Nanobody mutations against a cyanobacterial DUF1825 protein

The target is a DUF1825 domain-containing protein from Cyanobacteriota.

Target sequence: MGFFDSEIVQHEAKQLFEDYQALIQLGNSYGKFDREGKKLFIEQMESMMDRYRVFMKRFELSEDFMAQMTIQQLKTQLGQFGVTPQQMFDQCDSLLAESR

Starting nanobody binder, numbered sequentially along the chain: EVQLVESGGGLVQAGGSLRLSCAASGFTFSHYIMGWYRQAPGKQRVVVASIFPSGSTIYPDSVKGRFTISRDNAKNTVYLQMNSLKPEDTAVYYCAKYGGGDSSDSMHWGQGTQVTVSS

A model of the two together, with the target as the first chain:
């Protein structure tokens, strides 16, 4: 069902964007967390990246035009924060190297 | 419209306990990271607890072991159990919602509830 694919993609893209935004906001307090909290935050960022990769793999080859447009919109929205999913992952590696 | 209404603040003696509640409405509560922040007079607002949709929690060192955040998704409510309270915990406590739907926008805050810890 092509039109249901579009609705599913739009819903999941919205959830990814909102979860990403929430993680960025929580990350503004990262320096205040104890060691266990810092590890948990990084685990959540890694989980977010895995969700993004699964989402992209699931829908990036869709022949549905609206699904493709939604995917491009998500990429643009994430880029407007100045931190791409790959940059988030790289930042996590840096934060883990600093955590002792 | 997102609404967060804190309650349960008050005056308590040092060493005592207090439980704060935050009633949430206007959004799908179970999907969002929630938190508690506090602001002492003349100080910046700082995080004291955060809770993920999964139930996982994060605390700063200053309250770890004394404060517990929890959530009840059926009641759209987040709680902060505060034990072994110290005068340094005196502050206005704010409920917070992380993330803002389609916008790049900021956290949402409640009006706050005053907690005063006397020695």
């Amino acid at each position: 069902m092509g039109f249901f694919d579009s609705e599913i993609v739009q819903h999941e893209a919205k959830q990814l964007f909102e979860d990403y935004q929430a993680l960025i906001q929580l990350g503004n307090s990262y320096g205040k967390f104890d060691r266990e909290g810092k590890k948990l935050f990084i685990e959540q960022m890694e989980s977010m990246m895995d969700r993004y990769r699964v989402f992209m793999k699931r829908f990036e080859l869709s022949e549905d035009f609206m699904a493709q447009m939604t995917i491009q919109q998500l990429k643009t929205q994430l880029g407007q924060f100045g931190v791409t999913p790959q940059q988030m992952f790289d930042q996590c590696d840096s934060l883990l190297a600093e955590s002792r | 419209e997102v609404q967060l209404v804190e309650s349960g603040g008050g005056l308590v003696q040092a060493g005592g306990s207090l439980r704060l509640s935050c009633a949430a409405s206007g959004f799908t509560f179970s999907h969002y990271i929630m938190g508690w922040y506090r602001q002492a007079p003349g100080k910046q607002r700082v995080v004291v607890a955060s809770i993920f949709p999964s139930g996982s929690t994060i605390y700063p060192d200053s309250v770890k072991g004394r404060f517990t955040i929890s959530r009840d998704n059926a009641k759209n409510t987040v709680y902060l159990q505060m034990n072994s309270l110290k005068p340094e915990d005196t502050a206005v406590y704010y409920c917070a919602k992380y993330g803002g739907g389609d916008s790049s926008d900021s956290m949402h805050w409640g009006q706050g509830t005053q907690v005063t810890v006397s020695s």

All structures and binding effects here are computed predictions, not experimental measurements.

S104L, in the binder's CDR3, is a predicted loss for binding. Leucine replaces a small hydroxyl side chain with a larger hydrophobic one, but neither version can be placed reliably on the target, so contacts cannot explain the loss. The starting design remains the running best.

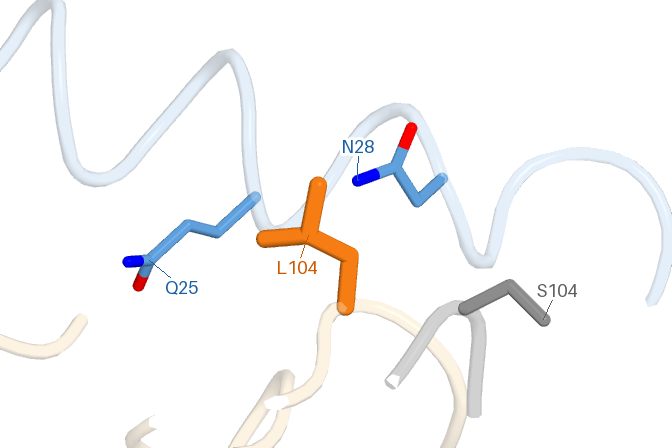
S104L near target Q25 and N28, with the old binder overlaid on the new pose; the old side chain is gray, the new one orange and target residues blue. Each close-up shows one of several predicted models, with close polar atoms joined by dashes; some don't hold up in repeat predictions, and the text doesn't count them.

With P53W in CDR2 and S103Y in CDR3 in place, predicted binding rises sharply. The binder now settles into a defined position: W53 lies against target D19, while Y103 hydrogen-bonds to target Q73 and rests on Q77 and Q80. The aromatic rings plausibly supply contact surface that proline and serine lack, although the step cannot separate their contributions. Both mutations are carried forward.

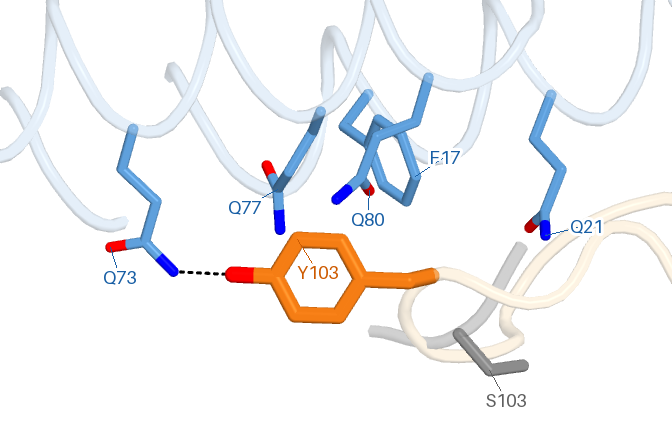
S103Y with target F17, Q21, Q73, Q77 and Q80.

Introducing D105V into CDR3 keeps the predicted affinity about where it is. Aspartate and valine both touch target F81 and form a backbone hydrogen bond to target Q25. That bond needs no particular side chain, which may explain why losing the charge matters little. The running best keeps D105.

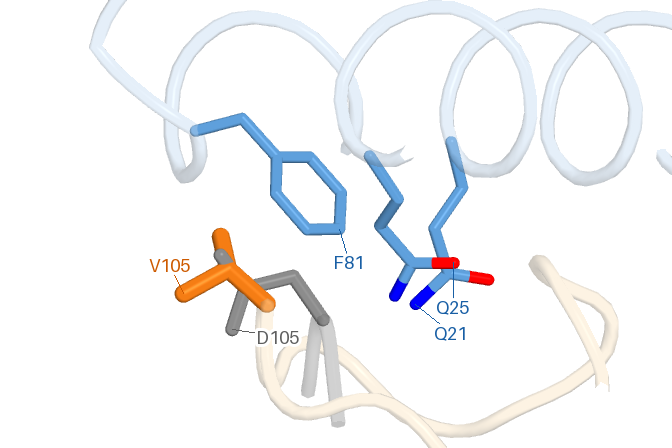
D105V with target Q21, Q25 and F81.

For the binder carrying Y98A in CDR3, the modelled association is strongly disfavored relative to the running best. Y98 spreads across target A22, Q25 and L26, whereas the alanine variant has no dependable binding position. A methyl group is probably too small to cover this helical patch. Y98 stays.

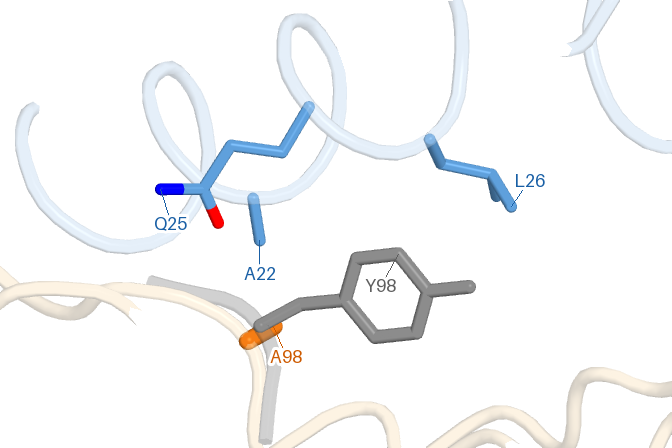
Y98A overlaid on the earlier pose, with target A22, Q25 and L26.

Variant F52R, altered in CDR2, shows a large loss in computed affinity. F52 sits among target L23, L26, L40 and Q44, and with arginine the arrangement of the complex becomes uncertain. A leucine-rich surface suits a phenyl ring and probably offers little compensation for burying a charge. F52 is retained.

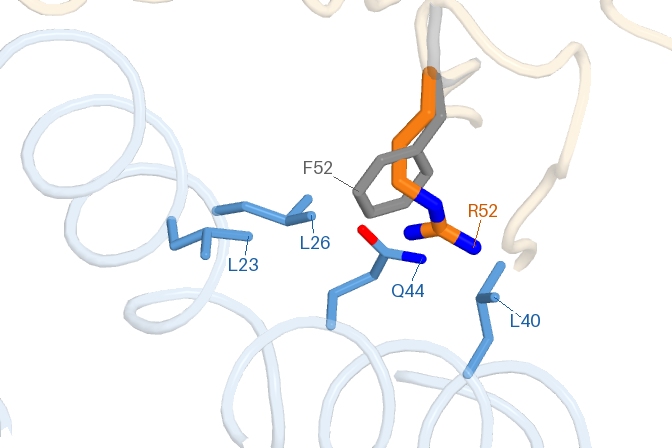
F52R overlaid on the earlier pose, with target L23, L26, L40 and Q44.

With Y98A and G99M together in CDR3, the binder is predicted to grip the target far worse. In the running best, Y98 covers target A22, Q25 and L26, and G99 forms a backbone hydrogen bond to Q25. The variant cannot be positioned with confidence. Since Y98A alone does similar damage, the step says little about methionine. Neither mutation is kept.

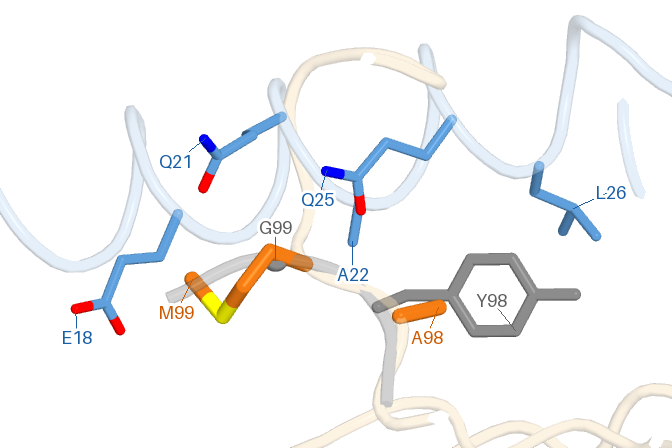
Y98A and G99M overlaid on the earlier pose, with target E18, Q21, A22, Q25 and L26.

S104L, now made alongside W53 and Y103, is a predicted gain for binding. S104 offers a backbone hydrogen bond to target Q21. L104 instead bonds through its backbone to target Q25 and nestles against Y20, Q21, I24 and F81. Binder Y103 picks up a backbone bond to target Q21 and leaves Q77. The same mutation is unfavorable in the starting design, so its hydrophobic surface probably helps only once the loop is held against the target. L104 joins the running best.

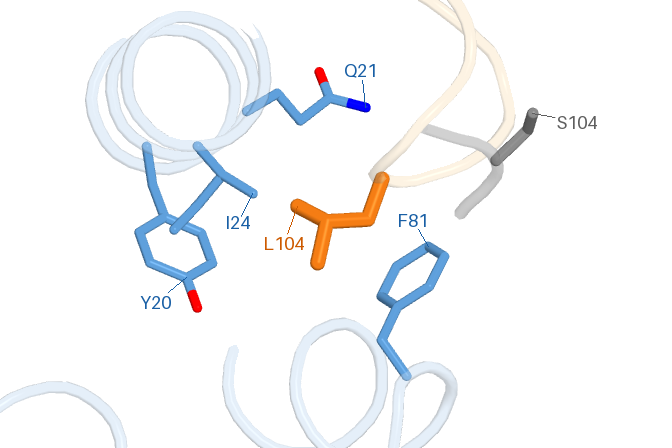
S104L with target Y20, Q21, I24 and F81, the old binder overlaid on the new pose.

With I58F in place in CDR2, predicted binding falls steeply. I58 fits against target F33, G37 and L40, while the phenylalanine variant lacks a well-defined placement. Both side chains are hydrophobic, so the likely problem is the size and rigidity of the ring. The mutation is dropped.

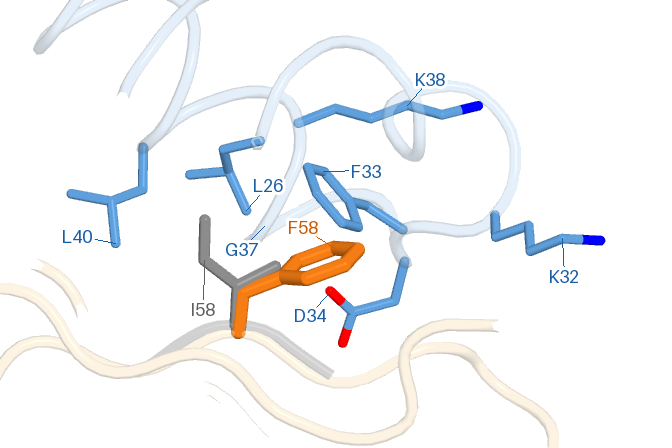
I58F overlaid on the earlier pose, with target residues including L26, F33, G37 and L40.

Introducing G101I into CDR3 greatly lowers the expected affinity. G101 makes a backbone hydrogen bond to target Q21, and no reliable complex emerges with isoleucine. Glycine permits close approach and backbone angles that a branched residue resists, either of which could matter here. G101 stays.

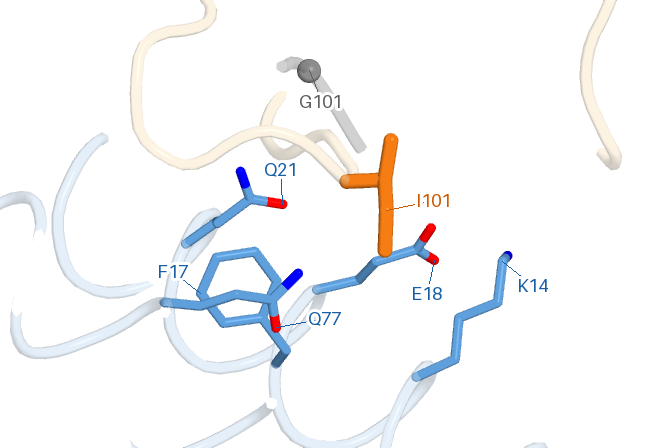
G101I overlaid on the earlier pose, with target K14, F17, E18, Q21 and Q77.

For the binder carrying K97Q and S106L in CDR3, association is predicted to be far less favorable than for the running best. K97 only grazes target Q25, while S106 holds it by a backbone hydrogen bond. The variant's position is unresolved. Lost charge or added bulk could disturb the loop, but neither mutation can be singled out, and both are discarded.

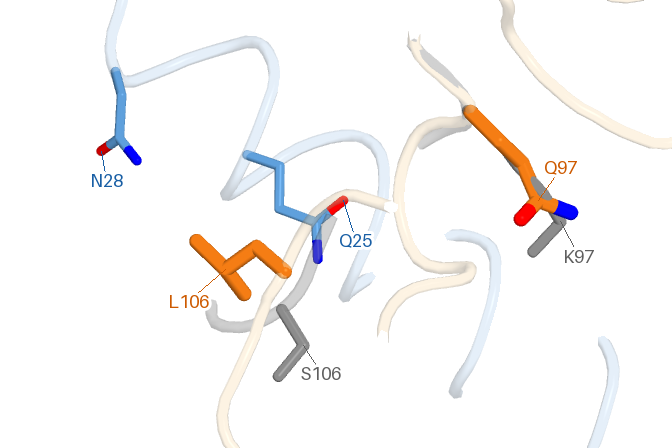
K97Q and S106L overlaid on the earlier pose, with target Q25 and N28.

Variant M107Q, also in CDR3, shows a loss in predicted affinity. Methionine lies against target Q25, whereas glutamine hardly brushes it. The two are similar in length, so the polar amide may simply prefer water to this contact. The running best is unchanged.

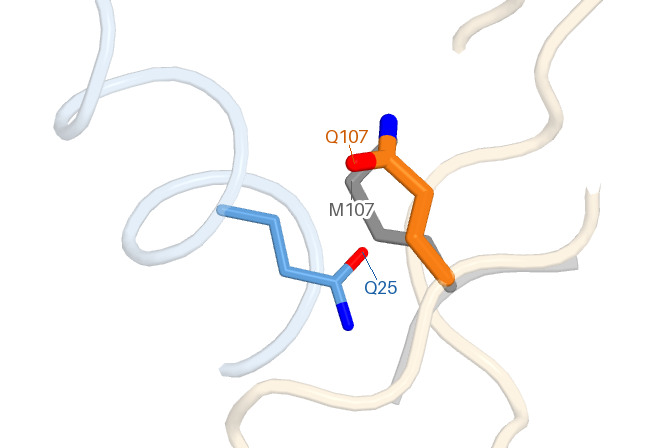
M107Q with target Q25.

With Y98R and L104A in CDR3, the binder is expected to grip the target much worse. The step replaces the ring on target A22, Q25 and L26 and trims the leucine on target Y20, Q21, I24 and F81, leaving no trustworthy binding geometry. Either loss of packing could be responsible, and neither mutation is carried forward.

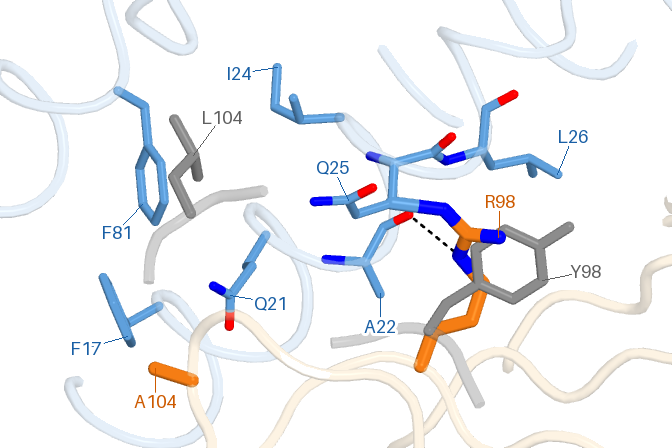
Y98R and L104A with target F17, Q21, A22, I24, Q25, L26 and F81.

The pair I58L in CDR2 and M107P in CDR3 is a computed gain for binding. L58 keeps the contacts with target F33, G37 and L40 and also reaches L26, while P107 preserves the packing against target Q25. Elsewhere, binder V47 meets target K32 and F33 as binder V46 leaves K32. Binder Y103 gains a backbone bond to target Q25, and L104 loses its packing against target Y20 and Q21. Leucine's branching may fit better, and proline may stiffen the loop, but the gain belongs to the pair. Both enter the running best.

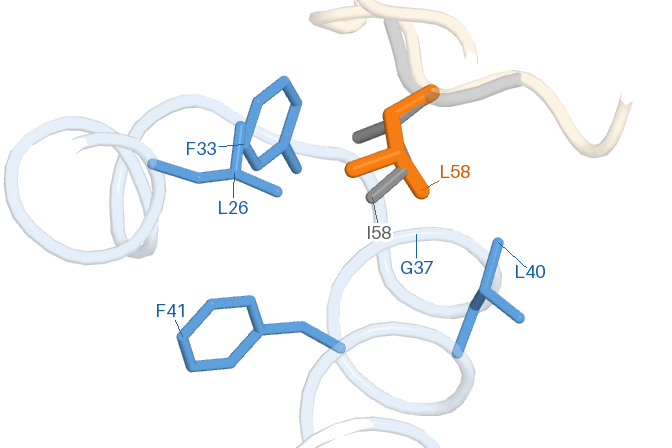
I58L with target L26, F33, G37, L40 and F41.

With S54E in place in CDR2, modelled binding stays level. Serine has no lasting contact with the target, while glutamate hydrogen-bonds to target Q44. The new bond may only repay the cost of displacing water and ordering a flexible side chain. S54 is retained.

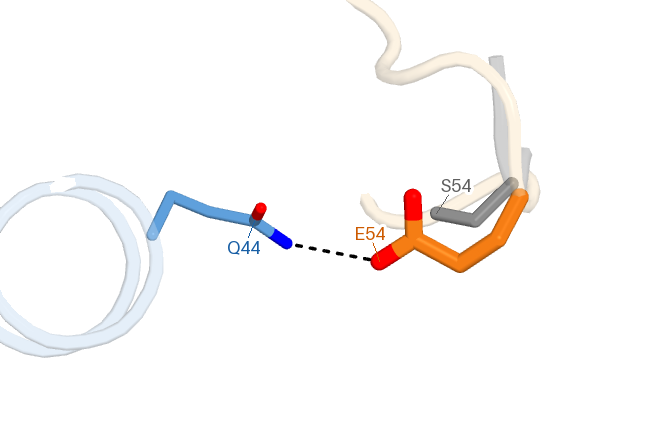
S54E with target Q44.

Introducing Y98R alone into CDR3 sharply lowers the predicted affinity. Without the tyrosine on target A22, Q25 and L26, the binder again has no clear placement. Both small alanine and long, charged arginine fare badly here, suggesting that this patch needs a broad, uncharged face. Y98 stays.

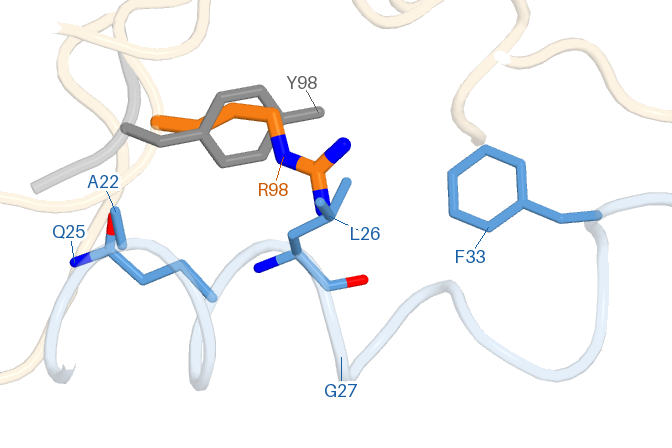
Y98R overlaid on the earlier pose, with target A22, Q25, L26, G27 and F33.

For the binder carrying W53R in CDR2, the predicted association is on par with the running best. Tryptophan rests against target D19, whereas arginine forms a salt bridge with it but also approaches the positive charge of target R51. The attraction may be offset by that repulsion and by the loss of the ring. W53 is kept.

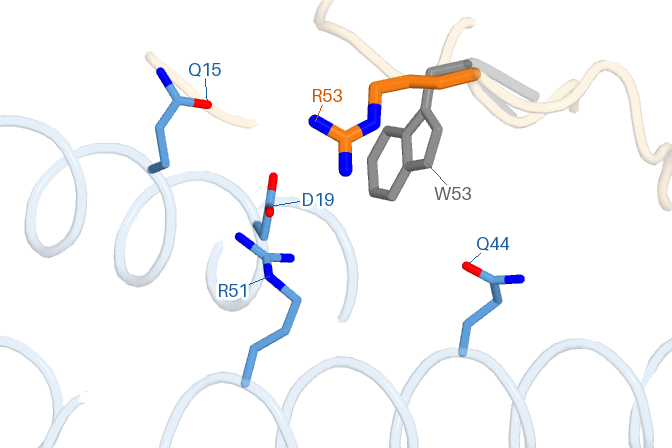
W53R with target Q15, D19, Q44 and R51.

The best design overall carries P53W, I58L, S103Y, S104L and M107P. It is predicted to bind far better than the start, with moderate confidence in the modelled interface.

Final sequence: EVQLVESGGGLVQAGGSLRLSCAASGFTFSHYIMGWYRQAPGKQRVVVASIFWSGSTLYPDSVKGRFTISRDNAKNTVYLQMNSLKPEDTAVYYCAKYGGGDYLDSPHWGQGTQVTVSS

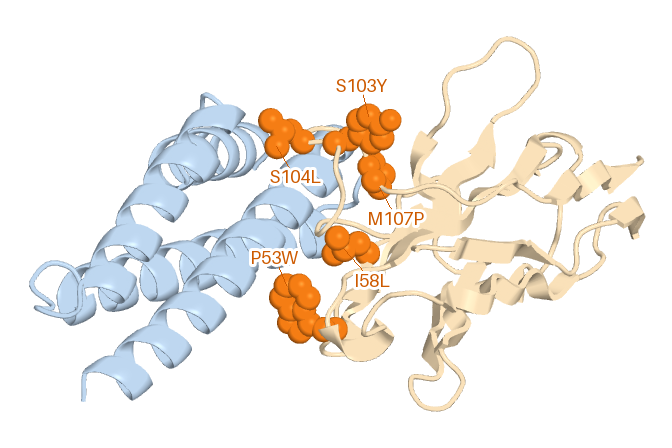
The final complex, with the target pale blue, the binder pale orange and side chains that differ from the start as orange spheres.

Against this target, the predictions favor well-fitted, largely nonpolar side chains on the helical surface around target L26. The binder supplies aromatic rings at 52 and 98, and an aliphatic residue at 58 facing target F33, G37 and L40. Leucine at 58 is favored jointly with proline at 107. The aromatic pair W53 and Y103 is also favored, and in its presence so is leucine at 104, which ends up against target Q80 and F81.

The favored CDR3 does much of its polar work through the backbone. G100, G101 and Y103 bond to target Q21; G99, Y103, L104 and S106 bond to target Q25; and D105 bonds to target N28. Around this core, binder Y32 and Y37 hydrogen-bond to target E18 and S29 respectively, and binder K64 forms a salt bridge with target D34, although no step tests these residues.

The predictions argue against arginine at binder positions 52 and 98, alanine at 98, phenylalanine at 58, branched bulk in place of G101, and glutamine at 107. An added hydrogen bond at 54 or salt bridge at 53 brings no clear predicted benefit, so nonpolar fit and an undisturbed CDR3 backbone appear to matter most.